# Side-chain edits in a nanobody designed against a WYL domain protein

The starting design was a 119-residue nanobody (VHH) that had no well-defined position on its target, a WYL domain-containing protein from Bacillaceae. All structures and outcomes described here were computed rather than measured, with a model's score for the interface serving as the prediction of binding.

Starting nanobody: EVQLVESGGGLVQPGGSLRLSCAASGFTIDDYDMSWVRQAPGKGLEWVSYIWEGSDETNYADSVKGRFTISRDNSKNTLYLQMNSLRAEDTASYYCARVGREGDSSSVWGQGTLVTVSS

Target, possibly a single domain of the full protein: MERAALAKFVEQQVTIIYMAKDGSLTKRQVKIERINEASVTGYCYLRKQLRTFRMDRILAIQPQRNMWRMSS

Folding the sequences together gives this model.
């Protein structure tokens, strides 16, 4: 994922499709907090902690829809 | 056991069309986000398209938008990728993937099917 494509989601809750180092492909819910040189730091709602995601492993990103209903 | 089996790849001329199939077994295809991902020779993985679980809502990479269509047939438990107006840069191995849910399930990948676009 290009840095510019990610920058517009800073401070937003998003869903990302992420490719882990072992090749697993998962949907993750994250609040983007900052964009680094080659990575993104975001709050992971599942883990309730900050996580670092490599830009080249973020395959897709969309605004989080229906976040209010998902918390139940 | 969960399996995805791609088919329909082959050699095609620029401007041609090809339809890829991904037969799913061991799970109901409508219950998961499904995706097509491709890898050109010597390159990294590039996401192509996905379809949201339980709906017909779809998304495409800009490089294929307007040319490729993802769909599924729930009665056949099969995912499709219709590829039109193929270009040399579309040459890649195409993988069908069941998108995992973090903390719940891991992703499932097919073996891939090779598409070569060449004159």

Residues are numbered sequentially along each chain, not by an antibody scheme. Each mutant was made from the best design so far and compared with it, and its edits were carried forward only if it proved superior.

## CDR3 and CDR2

The first mutant combined Glu102Tyr and Ser107Ile in CDR3 and was inferior to the starting design by the score. It exchanged an acid for an aromatic ring and a small hydroxyl side chain for a branched hydrocarbon. Neither design could be placed reliably on the target, so no contacts explained the decline.

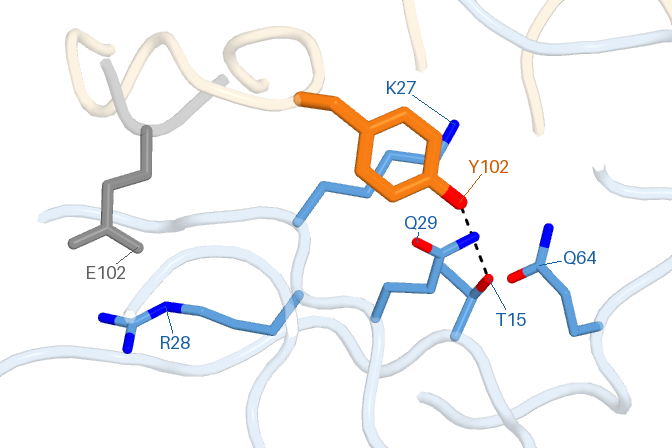
Glu102Tyr near target Lys27, Arg28 and Gln29, with the earlier binder laid onto the new pose, the old side chain in gray, the new one in orange and target residues in blue. Dashes in these pictures mark polar contacts in a single prediction; the text follows the consensus of the predictions, so the two can differ.

Val99Ile, also in CDR3, left the score about where it had been. This mutant did adopt a defined pose, in which the isoleucine, one carbon larger than valine, lay against target Leu25, Thr26 and Lys27. These contacts along a target strand brought no predicted advantage, and valine stayed.

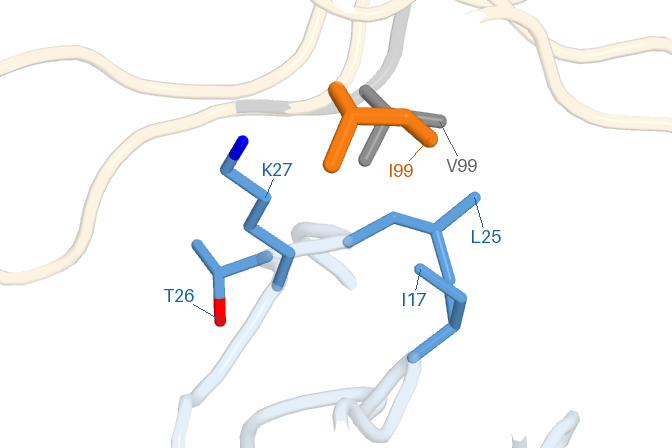
Val99Ile with target Ile17, Leu25, Thr26 and Lys27.

In CDR2, Trp52Thr was level with the starting design by the score. The small threonine made no consistent contact with the target. Because the tryptophan's placement had been uncertain, the comparison said little about what a large ring could offer here.

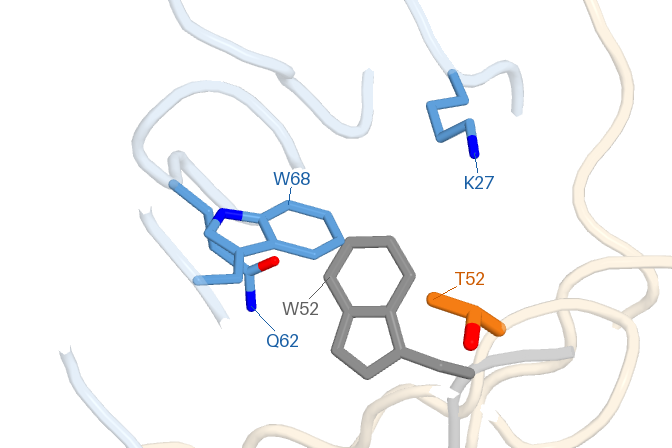
Trp52Thr with target Lys27, Gln62 and Trp68.

Pairing Glu53Asp in CDR2 with Ser107His in CDR3 made no appreciable difference to the score. One edit shortened an acidic side chain and the other introduced a polar ring, but the nanobody's position remained unresolved.

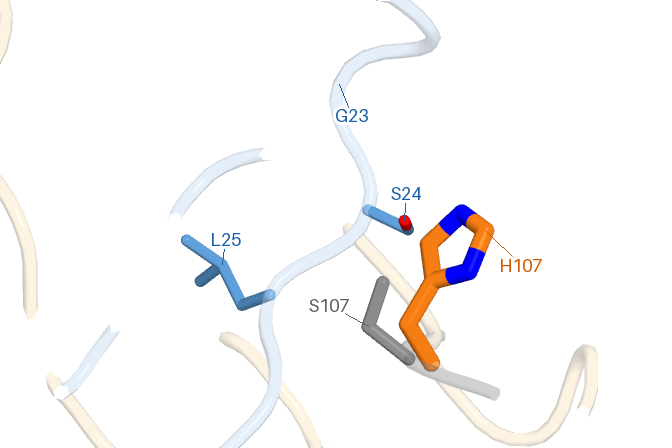
Ser107His beside target Gly23, Ser24 and Leu25.

The CDR3 mutant Gly100Ser scored on a par with the starting design. The serine's backbone formed hydrogen bonds with the backbone of target Leu25 and Lys27, much as neighbouring strands pair in a sheet. Such bonds require no particular side chain, which may be why serine offered no advantage.

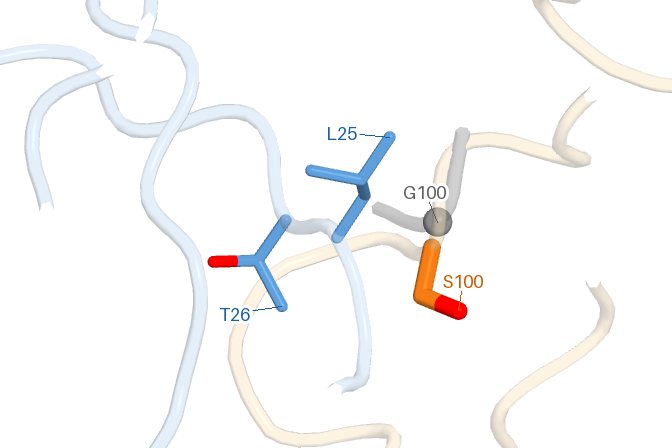
Gly100Ser beside target Leu25 and Thr26.

Ala97Asp, at the base of CDR3, was inferior by the score. No dependable pose emerged to explain this. The position usually lies within the body of a nanobody, where a charge could be costly, but that reading rested on general chemistry alone.

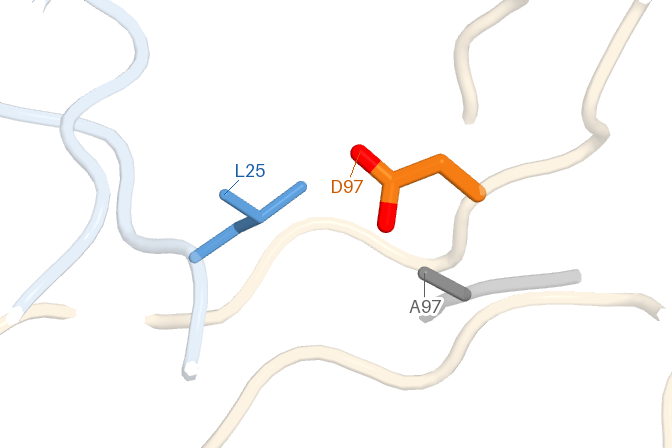
Ala97Asp with target Leu25.

Tyr50Phe in CDR2 was superior by the score and became the best design so far. The nanobody now had a defined pose, with the phenylalanine resting on target Ile17 and Ala60. These nonpolar strand residues plausibly suited a plain aromatic ring, although the uncertain starting pose left it unclear why removing the hydroxyl helped.

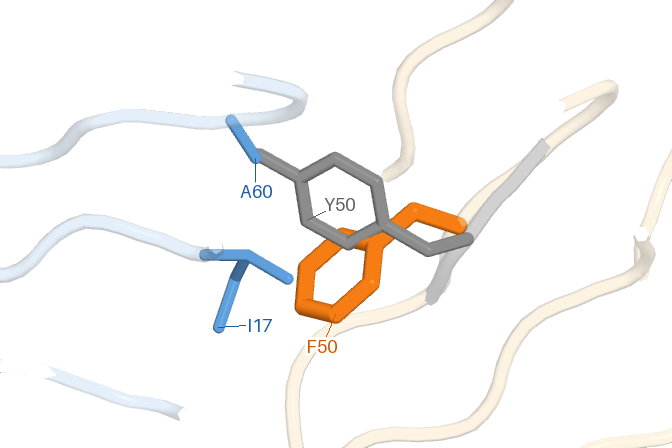
Tyr50Phe with target Ile17 and Ala60, the earlier binder laid onto the new pose.

## The surface around target Ile17 and Leu25

Ser35Thr in CDR1 together with Ser107Tyr in CDR3 gave a mutant inferior by the score to the Phe50 design. Residue 35 only grazed target Leu25 in either form. Ser107 had packed against that leucine, whereas the tyrosine lay on target Gly23 and Ser24.

Elsewhere, framework Leu45, Trp47 and Trp109 gained contacts, but binder Asp33 and Trp52 left target Ile17, and Phe50 left target Ala60. The pair seemed to have shifted the nanobody at the expense of its CDR packing.

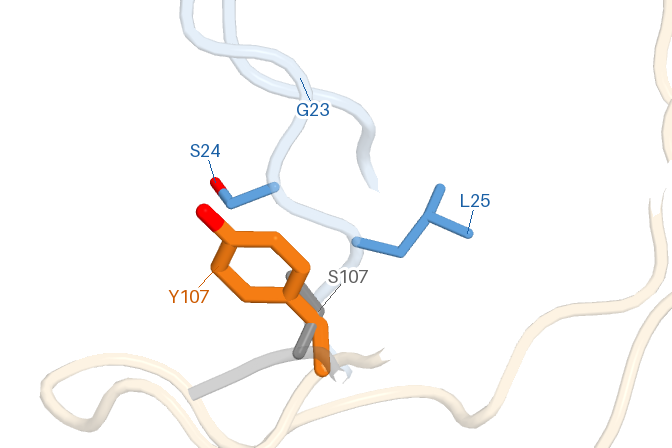
Ser107Tyr beside target Gly23, Ser24 and Leu25.

The mutant carrying Asp33Gly in CDR1 and Asp104Lys in CDR3 was superior by the score, and both edits were kept. Asp33 had touched target Ile17 and formed a salt bridge with target Lys27, while glycine made no lasting contact. Residue 104 had no steady partner before or after.

The contacts alone did not explain the gain. Removing a carboxylate from beside a nonpolar residue may have helped, as may the change in overall charge, but neither edit was tested alone.

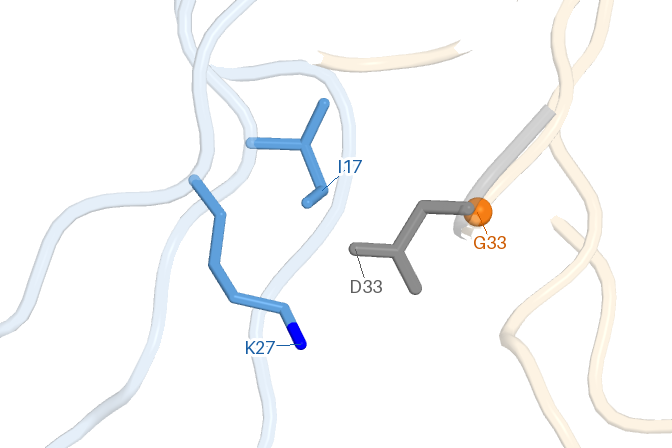
Asp33Gly with target Ile17 and Lys27.

By the score, Glu57Ile in CDR2 was inferior to the best design so far. Glutamate had brushed target Ile61 and Gln62, and isoleucine kept only the faint contact with Gln62. A hydrophobic side chain at this margin probably found too little surface to bury itself against.

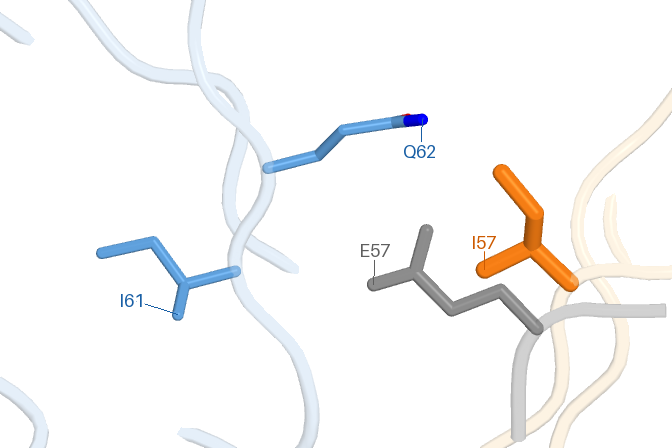
Glu57Ile near target Ile61 and Gln62.

Phe50Thr in CDR2 proved far inferior by the score. Phenylalanine had spanned target Ile17 and Ala60, whereas threonine reached only Ile17. As a single edit, it gave direct evidence for the importance of position 50, which appeared to need a side chain broad enough to cover both residues.

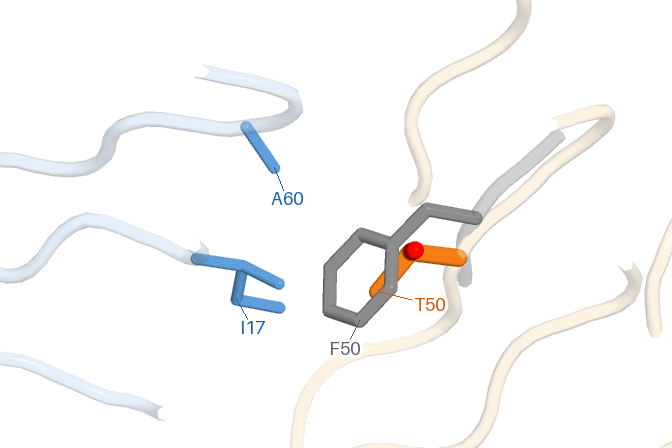
Phe50Thr with target Ile17 and Ala60.

With Arg101Ile in CDR3, the nanobody was superior by the score, and the edit was carried forward. Both residues made only glancing contact with target Thr26 and Lys27, and binder Val99 lost its packing against Lys27, so added contact did not account for the result. One possibility was that removing a positive charge near the target lysine relieved some repulsion.

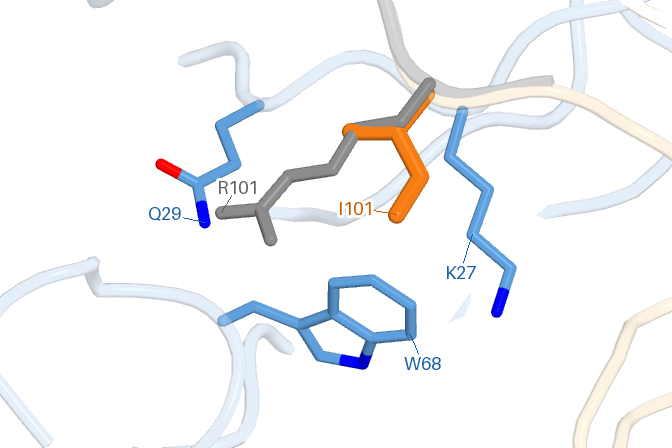
Arg101Ile with target Lys27, Gln29 and Trp68.

The CDR2 pair Phe50Tyr and Glu53Asp scored about the same as the best design so far and was not retained. Tyrosine covered target Ile17 and Ala60 as phenylalanine had, and aspartate preserved the salt bridge to target Lys27. Binder Glu57 also gained a hydrogen bond to target Gln62. The hydroxyl was therefore tolerated in this setting, suggesting that the ring was the more general requirement at position 50.

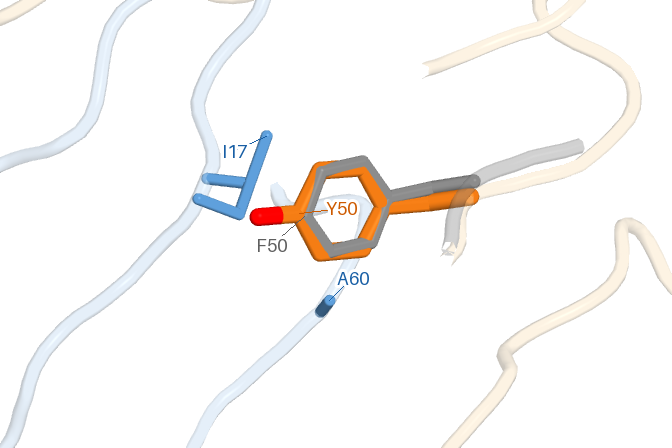
Phe50Tyr with target Ile17 and Ala60.

## The CDR3 strand pairing and its flanks

Gly100Ile and Ser105Thr, introduced together in CDR3, were markedly inferior by the score. Isoleucine retained glycine's backbone hydrogen bonds to target Leu25 and Lys27 and added packing against target Thr26, while residue 105 lost its light touch on that threonine.

Binder Val99 gained target Lys27 and Trp109 gained target Ser24, and binder Asp62 moved away from the like charge of target Glu2. However, Val99 lost target Ile17 and Phe50 lost target Ala60. Bulk at position 100 may have pushed the nanobody off this nonpolar patch, although the edit at 105 could have contributed.

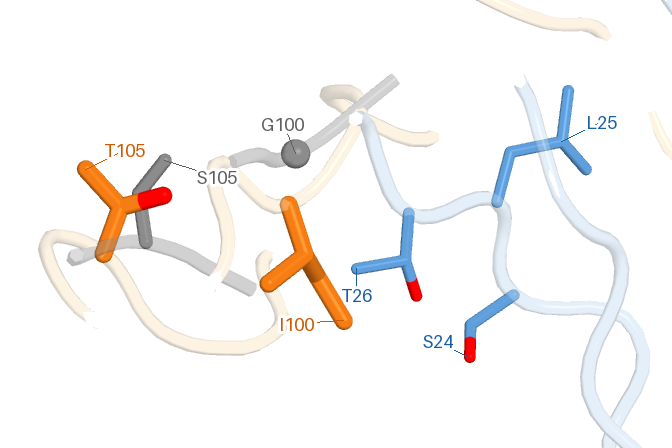
Gly100Ile and Ser105Thr beside target Ser24, Leu25 and Thr26.

Combining Asn59Lys in CDR2 with Ser107Gly in CDR3 produced a mutant far inferior by the score. Asn59 had rested on target Ala60, and Ser107 had both packed against target Leu25 and hydrogen-bonded to its backbone. The mutant no longer had a reliable pose. A long, charged lysine beside the nonpolar patch, the loss of the serine side chain, or both could have been responsible.

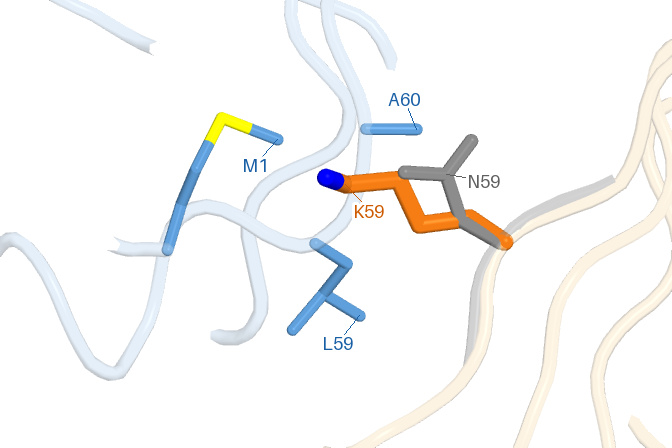
Asn59Lys with target Met1, Leu59 and Ala60, the mutant laid onto the earlier design's pose.

The score was essentially unchanged by Val99Ile with Glu102Tyr in CDR3, and neither edit was kept. Isoleucine maintained valine's packing against target Ile17, Leu25 and Thr26 and extended it to Lys27. Glu102 had formed salt bridges with target Arg28, Arg47 and Arg51.

Tyrosine gave up those bridges but kept the backbone bond to target Lys27 and the packing against Arg28 and Leu46. It also added contact with target Cys44 and a hydrogen bond to Arg47. The new contacts may have roughly offset the lost charge pairing.

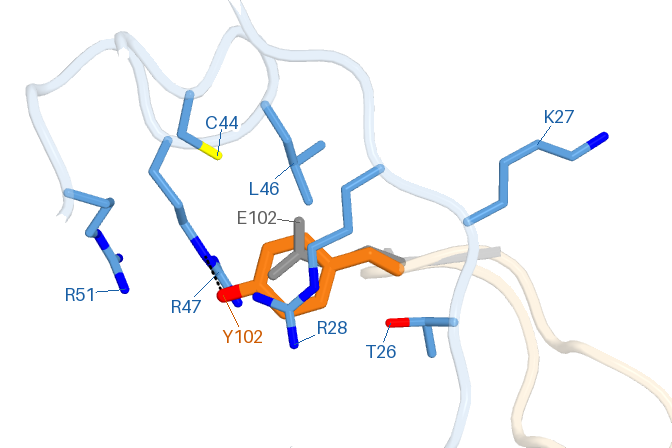
Glu102Tyr among target Lys27, Arg28, Cys44, Leu46, Arg47 and Arg51.

Ser35Ala in CDR1 with Ser105Arg in CDR3 was superior by the score, and both edits were adopted. Alanine kept serine's marginal contact with target Leu25 and also grazed target Leu59. Arginine still skimmed target Thr26 and just reached the terminal Ser72.

The firmer changes lay elsewhere. Binder Val37 now packed against target Met19, Trp47 hydrogen-bonded to the backbone of target Asp56, and Phe50 reached target Leu59, while Trp52 and Trp109 lost target Thr15 and Leu25, respectively. A smaller, nonpolar residue at 35 may have let the framework settle closer, but the two edits could not be separated.

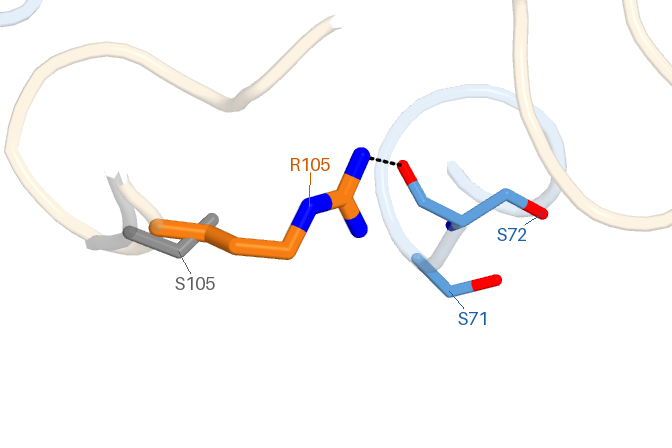
Ser105Arg near target Ser71 and Ser72.

Asn59Leu in CDR2 with Gly100Arg in CDR3 was inferior by a wide margin in the score. Binder Asn59 had hydrogen-bonded to the backbone of target Leu59, and Gly100 had paired with target Leu25 and Lys27. The mutant could not be placed with confidence. Leucine's side chain cannot form hydrogen bonds, and arginine may have crowded the paired strands, so either edit offered a plausible cause.

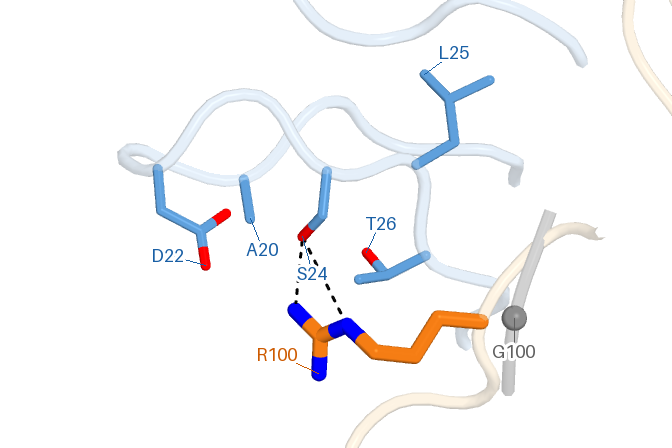
Gly100Arg with target Ala20, Asp22, Ser24, Leu25 and Thr26.

## The interface as a whole

The best design overall carried Asp33Gly, Ser35Ala, Tyr50Phe, Arg101Ile, Asp104Lys and Ser105Arg. It was far superior to the starting design by the score, and its interface was predicted with confidence.

Final nanobody: EVQLVESGGGLVQPGGSLRLSCAASGFTIDDYGMAWVRQAPGKGLEWVSFIWEGSDETNYADSVKGRFTISRDNSKNTLYLQMNSLRAEDTASYYCARVGIEGKRSSVWGQGTLVTVSS

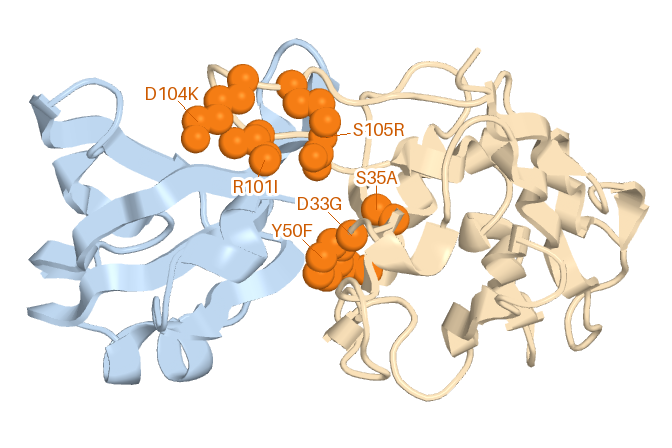
The final complex, with the target in pale blue, the binder in pale orange and the side chains that differ from the start as orange spheres.

The predictions favored a binder that covered the target's nonpolar strand surface with aromatic side chains. Phe50 lay on target Ile17, Leu59 and Ala60, flanked by Trp52 and framework Trp47, while framework Val37 and Leu45 met target Met19. The case for a ring was strongest at position 50, where tyrosine could substitute in one setting but threonine could not.

They also favored a CDR3 running alongside target Leu25 to Lys27, held by backbone hydrogen bonds from Gly100 and Glu102. Valine or isoleucine suited position 99, and Ser107 supplied a compact hydrogen-bonding group. Isoleucine was preferred to arginine at 101 and, in the final complex, packed against target Met70. Acids at 53 and 102 complemented target Lys27 and the arginine cluster, respectively, although tyrosine at 102 was tolerated alongside Ile99. Small residues at 33 and 35 and basic ones at 104 and 105 were favored only as the pairs in which they were tested.

The clearest changes to avoid were shrinking position 50, placing an acid at 97 and replacing the peripheral Glu57 with a hydrophobic residue. With less certainty, because the edits came in pairs, the predictions also argued against bulky residues at 100 and for keeping the small polar side chains of Asn59 and Ser107.